Mutating a nanobody against the transcriptional regulator MntR

The target was MntR from Parachlamydiales, or possibly one domain of it: MKKKIHRAVPFIATRNHHLLEVAEDYVEIVQDLITAKGEARVCDIAEYLGVSHVTVIRAVERLKKKGYLTSQQHQPVTLTAEGEKLAAFCKKRHKFLLVYLMALGVPEDIAAIDVEGMEHHISQVTMEAFQKHLEFLQK

The starting binder was a 116-residue nanobody: QLQLVESGGGLVQAGGSMRLSCAASGTSDFLWMGWHRQAPGKQRELVAKIIGSLTIYDDSVKGRFTISRDNTKNTVYLQMNSLKVEDTAVYYCAAKLSDRLGTLYWGQGTQVTVSS

Backbone model:
């Protein structure tokens, strides 16, 4: 007899994945803003992500507790060492997926949207398959 | 600051060849580099771009133009063969960074004039 899957297992995994998804998006945009503008302010983060200032403030506080971000009240947001590591990983993955979709013929603006929707949910096995396929297409 | 420096433009007779170069100053990780052109009275249009080793060409230049990249020098080239009078334009180097802000840089442009 096959064991039944507990209903809570998929929901727990999805909830944990969403928390990591928020961390990944925030560390990446904070790094990009620092590079482009010299600092990452809450208003710039909110504008880029299309969310309210309150939403950004709440997310930053959680990510400070998780050890990814630092900030003082009314000061720009910065990355911890662990935040920098996560940002570098996310940036490499983001660039790869964008290049891959464009190599498949997806227009750049559409690819950017689709990468945002997919990048946090792709397994390592799938990423490796995509890498092999991109290498084949570039021959 | 990142700058794109074009070279190689000028006057050439129809049927001739010309090679454009574009060097990026500094160390930047680009999503793509490429060439656009703007003929008198027309909008700027894509000529060619290179994404990794994947090349994309406008239909009007396929088979005549070749884009290539020297990753060690952060330099992109446009080899233009079998030039036609309608290829006359200001040619602009373009590069897009591998960031989520979509940062795009343009060169100052180099004039290419094809005489009959």
């Amino acid at each position: 007899m096959k064991k039944k899957i507990h209903r809570a297992v998929p929901f727990i995994a999805t909830r944990n994945h969403h928390l990591l998804e928020v961390a990944e998006d925030y560390v990446e945009i904070v790094q990009d803003l620092i590079t482009a503008k010299g600092e990452a302010r809450v208003c710039d983060i909110a504008e880029y992500l299309g969310v309210s200032h309150v939403t950004v403030i709440r997310a930053v506080e959680r990510l400070k507790k998780k050890g990814y971000l630092t900030s003082q009240q009314h000061q720009p947001v910065t990355l911890t060492a662990e935040g920098e590591k996560l940002a570098a990983f996310c940036k490499k993955r983001h660039k790869f997926l964008l290049v891959y979709l464009m190599a498949l013929g997806v227009p750049e603006d559409i690819a950017a949207i689709d990468v945002e929707g997919m990048e946090h949910h792709i397994s390592q096995v799938t990423m490796e398959a995509f890498q092999k396929h991109l290498e084949f297409l570039q021959k | 600051q990142l700058q794109l420096v074009e070279s190689g433009g000028g006057l050439v007779q129809a049927g001739g060849s010309m090679r454009l170069s574009c060097a990026a100053s500094g160390t930047s990780d680009f999503l793509w580099m490429g060439w656009h052109r703007q003929a008198p009275g027309k909008q700027r249009e894509l000529v060619a771009k290179i994404i990794g080793s994947l090349t994309i060409y406008d239909d009007s230049v396929k088979g005549r133009f070749t884009i290539s990249r020297d990753n060690t020098k952060n330099t992109v080239y446009l080899q233009m063969n079998s030039l036609k009078v309608e290829d006359t334009a200001v040619y602009y180097c373009a590069a897009k960074l591998s960031d989520r802000l979509g940062t795009l840089y343009w060169g100052q442009g180099t004039q290419v004039t094809v005489s009959s």

The site was mostly helical. One part of it included target residues Glu28, Asp32, Thr35 and Tyr48, and another ran from Lys91, His94 and Lys95 past the nonpolar Leu98, Val99 and Met102 to Glu108 and Glu116. Numbering is sequential along each chain and follows no antibody scheme. All structures were predicted, and all changes in binding were computed from them rather than measured.

The first mutant, D29W in CDR1, was predicted to be deleterious relative to the starting design. It exchanged a small acid for a bulky aromatic ring, but neither nanobody could be placed reliably on the target, so no contact explained the result.

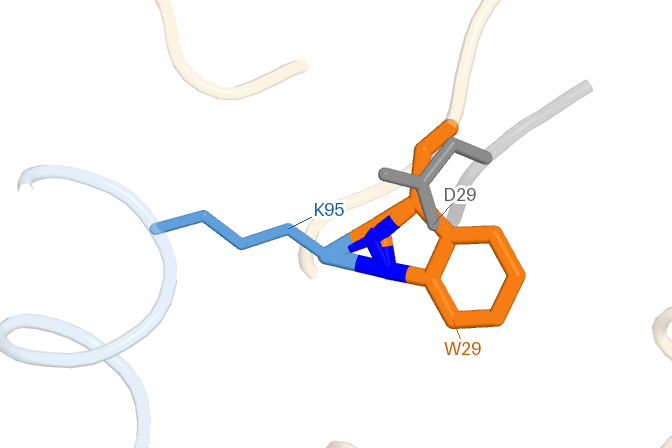
D29W near target Lys95, with the old side chain in gray, the new one in orange and target residues in blue. The close-ups each come from a single predicted structure, whose polar contacts are dashed; a bond that most other predictions lack is treated as absent in the text.

Next door, F30P was predicted to be neutral. Replacing the phenyl ring with a backbone-constraining proline left the binding mode unresolved, and the starting design was retained.

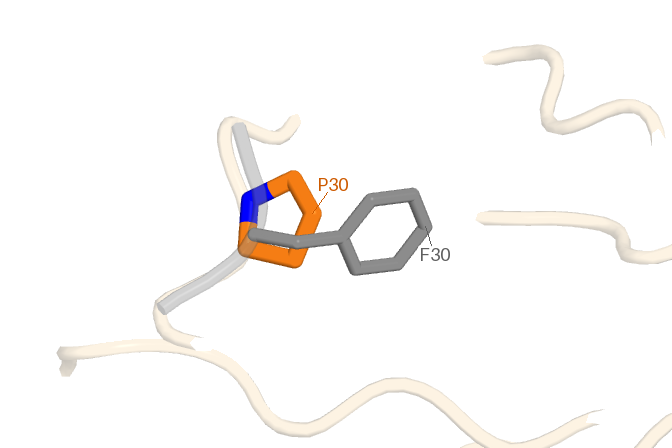
F30P, with no target residue near enough to be drawn.

D99S, in CDR3, also scored about level with the start. Removing this negative charge was not enough to give the nanobody a well-defined position.

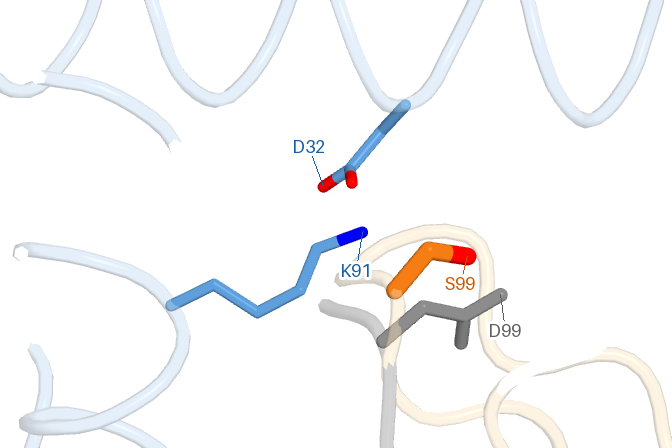
D99S with target Asp32 and Lys91.

The triple mutant I51T, L54H and R100G was disfavored by the calculation. It made two aliphatic CDR2 residues more polar and removed a positive charge from CDR3. With the placement still uncertain, the decline had no structural explanation, and the start remained the best design so far.

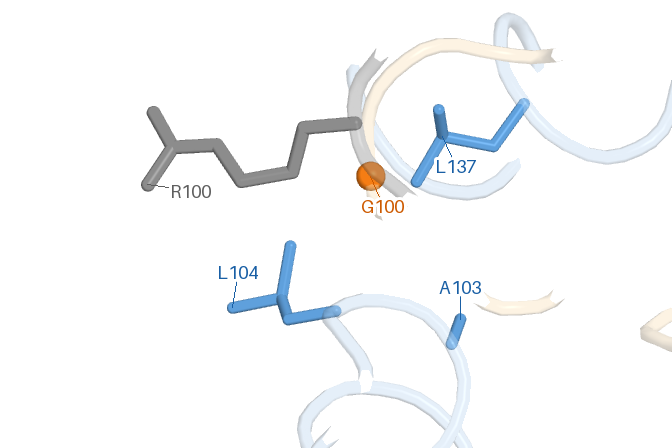
R100G with target Ala103, Leu104 and Leu137, the old binder superimposed on the new pose.

Combining S53T in CDR2 with D99S and T103P in CDR3 gave a far better predicted binder. The nanobody now adopted a defined pose. Its Thr53 hydrogen-bonded to target Gln138, its Pro103 rested against target Tyr48, and its Ser99 lay on target Asp32, hydrogen-bonding through both backbone and side chain. A serine hydroxyl plausibly suited that carboxylate, which an aspartate would repel. Yet D99S alone had been neutral, so the gain seemed to need at least one of the other mutations. All three were carried forward.

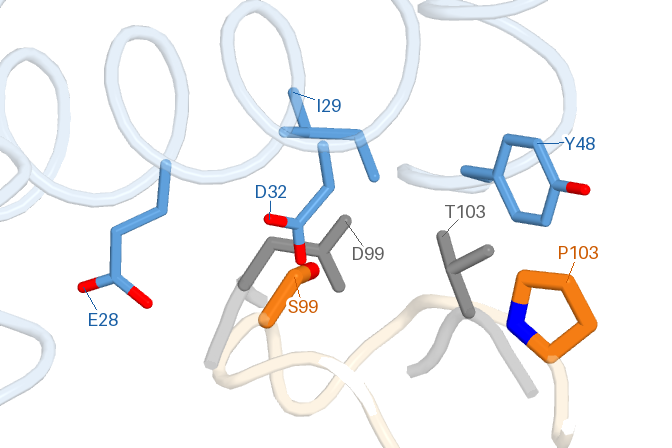
D99S and T103P with target Glu28, Ile29, Asp32 and Tyr48, the old binder superimposed on the new pose.

On that background, W32S in CDR1 together with S98Y in CDR3 was predicted to be beneficial. Binder position 32 made no persistent contact with either side chain. Ser98 had touched only target Lys91, whereas Tyr98 lay against target Glu28, Lys91, His94 and Lys95, hydrogen-bonded to Lys95 and made a backbone hydrogen bond to target Asp32. An aromatic ring is a good partner for the methylene groups of long charged side chains.

Elsewhere, binder Leu2, Ile51 and Ser99 gained contacts with target Thr35, Glu108 and Tyr48, respectively, while binder Arg100 gave up salt bridges to target Glu28, Glu116 and Glu119. The added packing may have outweighed that loss, although the two mutations were not tested separately. Both entered the best design so far.

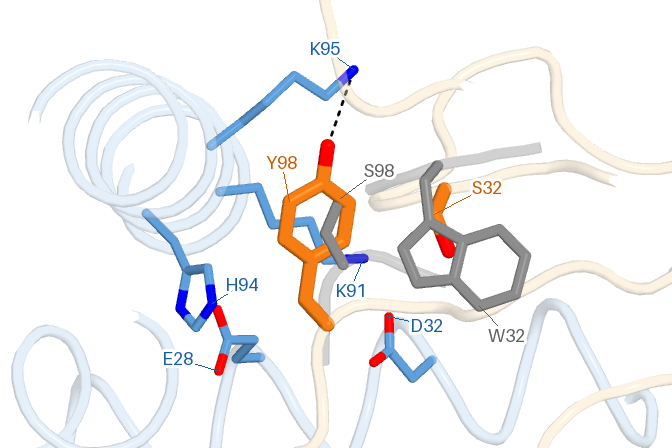
S98Y and W32S with target Glu28, Asp32, Lys91, His94 and Lys95.

I51L, in CDR2, was inferior by the score. Ile51 had touched target Leu98, Met102 and Glu108, and leucine kept the contacts with Leu98 and Glu108 but lost Met102. Moving the branch point of the side chain probably loosened its fit on this nonpolar patch, and a restored salt bridge from binder Arg100 to target Glu116 did not compensate.

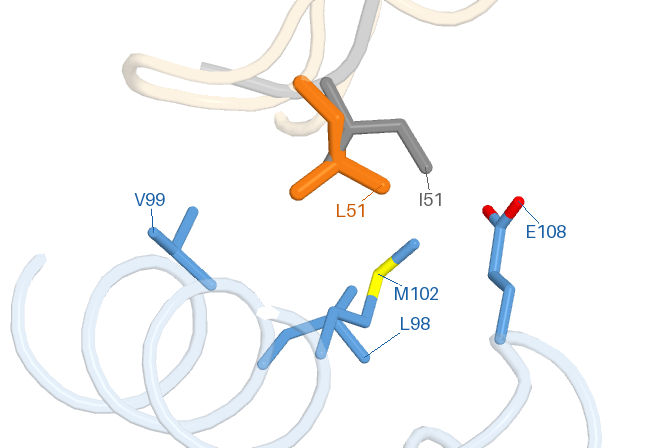
I51L with target Leu98, Val99, Met102 and Glu108.

Y98W was computed to be strongly unfavorable. Tryptophan lay against target Glu28, Asp32 and Lys91, but lacked the tyrosine's hydrogen bonds and its contacts with His94 and Lys95. Binder Leu31 also lost target His94, and binder Ser99 lost both its backbone bond to target Asp32 and its contact with Tyr48. The larger ring appeared to unseat its neighbors, a cost not repaid by new contacts from binder Asp29 to target Lys91 and from binder Arg100 to target Glu116.

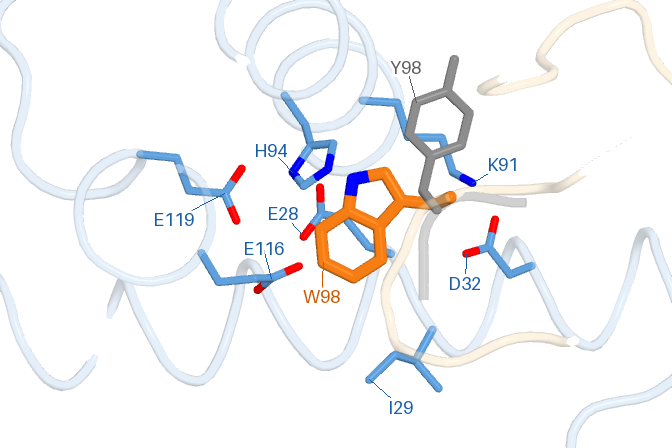
Y98W among target residues including Glu28, Asp32, Lys91 and His94.

Changing three consecutive CDR3 residues, with L97H, Y98D and S99R, produced a far poorer predicted binder. All three original residues had contacted target Asp32, and the mutant could no longer be positioned with confidence. An aspartate near target Glu28 and Asp32 could have been repelled, but its effect could not be separated from the others.

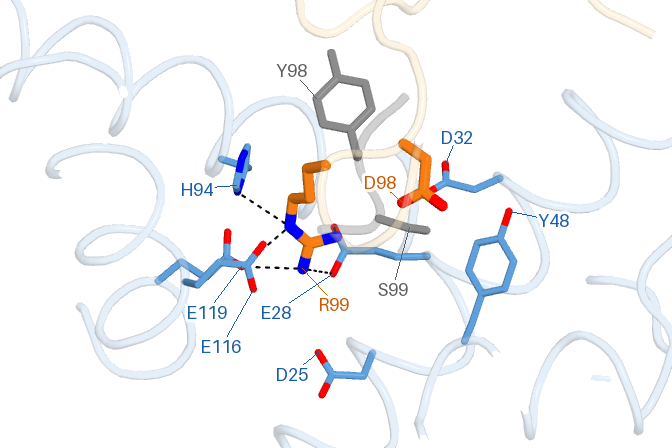
S99R and Y98D among target residues including Glu28, Asp32, Tyr48 and His94.

The pair G52P and R100G was heavily disfavored by the calculation. Binder Gly52 had only grazed target Lys95 and Val99, and binder Arg100 had leaned on target Glu116. The mutant had no reliable pose. Proline restricts a backbone and glycine frees it, so altered shapes of CDR2 or CDR3 may have mattered more than these modest contacts.

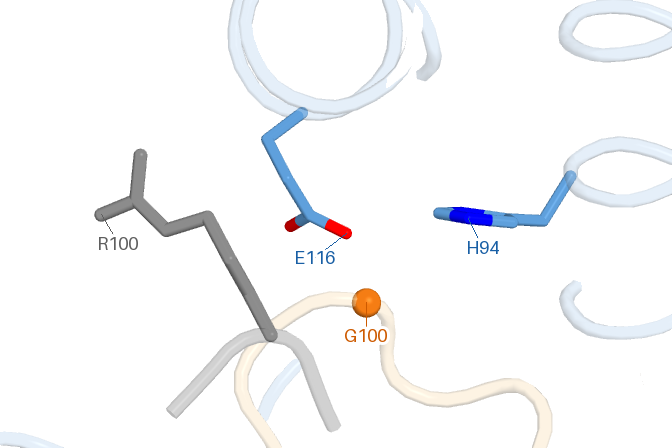
R100G with target His94 and Glu116.

Together, K49H, Y98M and L101Y were predicted to be highly deleterious. The salt bridge from binder Lys49 to target Glu108 became a hydrogen bond from histidine. Met98 preserved much of the tyrosine's packing but lost target Glu28 and the hydrogen bond to target Lys95, while Tyr101 touched target Tyr48 and Leu49 just as leucine had. Binder Leu2 and Ser99 also lost their packing against target Thr35 and Tyr48. Weaker charge pairing and reduced packing could both have contributed.

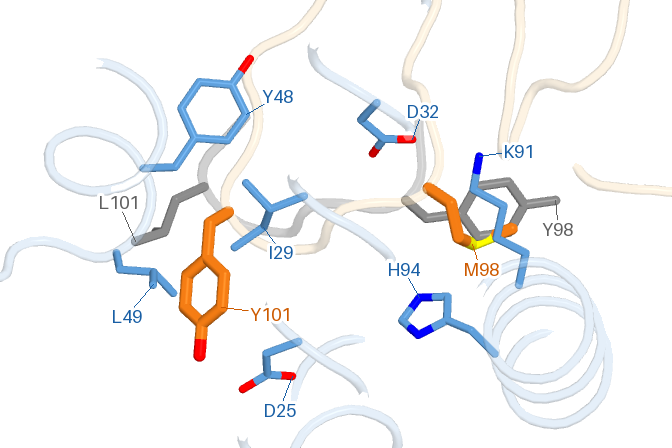
Y98M and L101Y among target residues including Asp32, Tyr48, Leu49, Lys91 and His94.

The single CDR2 mutation I56Y was far inferior by the score. Ile56 had rested on target Met102, and with tyrosine there the binding mode became uncertain. The longer, more polar side chain may not have fitted where a compact aliphatic one had.

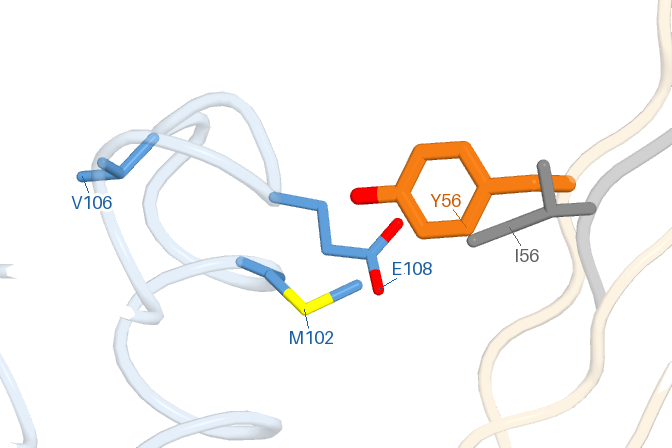
I56Y with target Met102, Val106 and Glu108.

F30P was then tried again, now on the design carrying S53T, D99S, T103P, W32S and S98Y, and was favored by the calculation. Proline kept the backbone hydrogen bond that phenylalanine had made to target Lys95. Binder Arg100 gained a contact with target Ile113, but framework Arg69 came close to the like charge of target Lys95. Binder Tyr98 lost its hydrogen bond to that lysine, Ser99 its side-chain bond to target Asp32, and Leu101 its contact with target Leu49.

These contacts did not account for the gain. Proline may have stiffened CDR1 in a useful conformation, an advantage that would emerge only once the nanobody had a defined pose. This mutant became the best design so far.

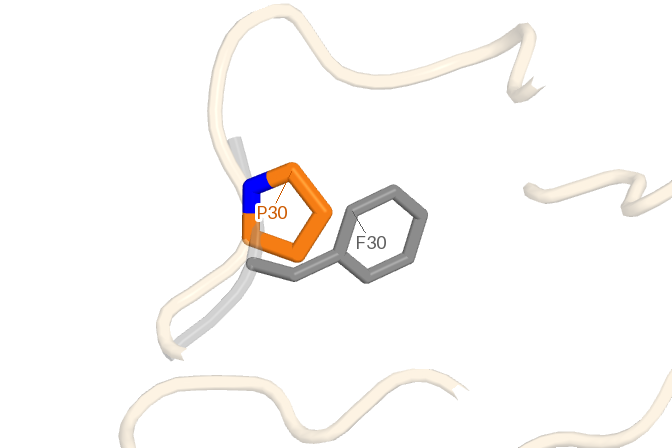
F30P, with no target residue within drawing distance.

A mutant carrying I51V, L97H and L101R was computed to be very unfavorable. Val51 touched target Leu98 instead of Met102, and His97 kept target Thr35 but lost Asp32. Arg101 left target Tyr48, where leucine had packed, and merely brushed target Glu116. Binder Leu2 also came away from target Thr35, and binder Leu31 from target His94. The loss of Met102 echoed I51L, though any of the three mutations could have driven the decline.

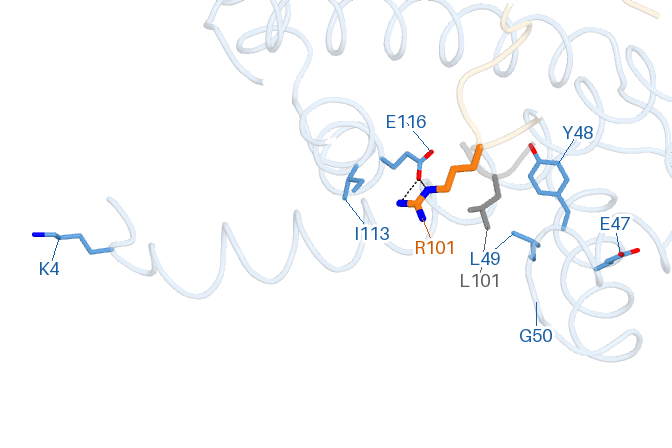
L101R among target residues including Tyr48, Leu49, Ile113 and Glu116.

L97K with Y98D made a much poorer predicted binder. Binder Leu97 had covered target Asp32 and Thr35, and Tyr98 had spanned the two parts of the site. With charged side chains in their place, no dependable pose was found. As in the earlier mutant containing Y98D, lost packing and repulsion from the target's acids were plausible causes, but neither mutation was isolated.

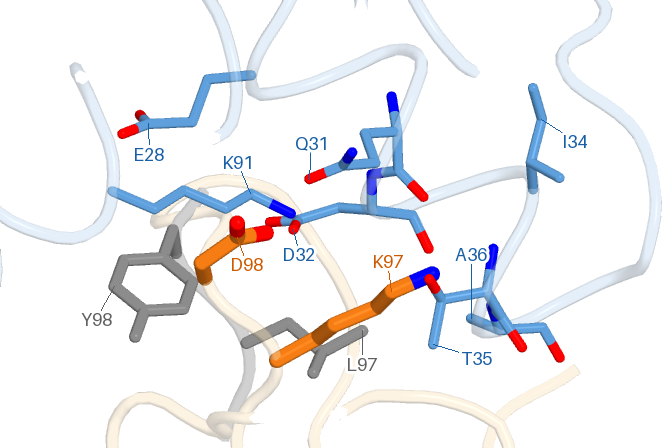
Y98D and L97K near target Glu28, Asp32, Thr35 and Lys91, the mutant superimposed on the earlier design's pose.

The calculation strongly disfavored K49Y. Binder Lys49 had formed a salt bridge with target Glu108, which a neutral tyrosine could not supply, and the mutant had no well-defined position. This suggested that the positive charge mattered, consistent with the mutant containing K49H, although the bulk of the ring may also have interfered.

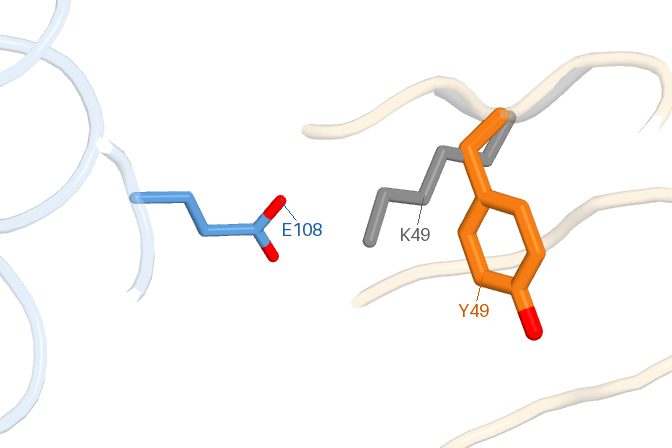
K49Y with target Glu108, the mutant superimposed on the earlier design's pose.

The best design overall, a far better predicted binder than the start and one with a confidently modelled interface, carried F30P, W32S, S53T, S98Y, D99S and T103P: QLQLVESGGGLVQAGGSMRLSCAASGTSDPLSMGWHRQAPGKQRELVAKIIGTLTIYDDSVKGRFTISRDNTKNTVYLQMNSLKVEDTAVYYCAAKLYSRLGPLYWGQGTQVTVSS

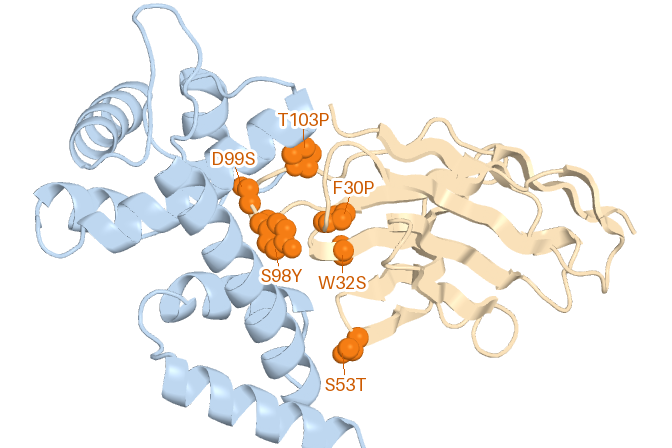
The whole final complex, with the target in pale blue, the binder in pale orange and the side chains that differ from the start as orange spheres.

For this target, the predictions favored a CDR3 that covered the site with mostly uncharged side chains. Tyrosine at binder position 98 lay among target Glu28, Lys91, His94 and Lys95, flanked by a leucine at 97 on target Asp32 and Thr35 and a small serine at 99, with the backbones of 98 and 99 bonded to Asp32. Binder Leu101, Pro103 and Tyr105 gathered around target Tyr48, and framework Leu2 held target Thr35.

In CDR1, the predictions favored proline at 30, between an Asp29 paired with target Lys95 and a Leu31 against target His94, Lys95 and Leu98. In CDR2, they favored lysine at 49 opposite target Glu108 and isoleucines at 51 and 56 near target Met102. Binder Leu54 shared that nonpolar patch, and Thr53 reached target Gln138.

The predictions argued against a larger ring at binder position 98, tyrosine at 49 or 56, and even a shifted branch at 51. Charged residues at 97, 98, 99 or 101, and proline at 52 with glycine at 100, were disfavored too, though that evidence came only from combined mutations.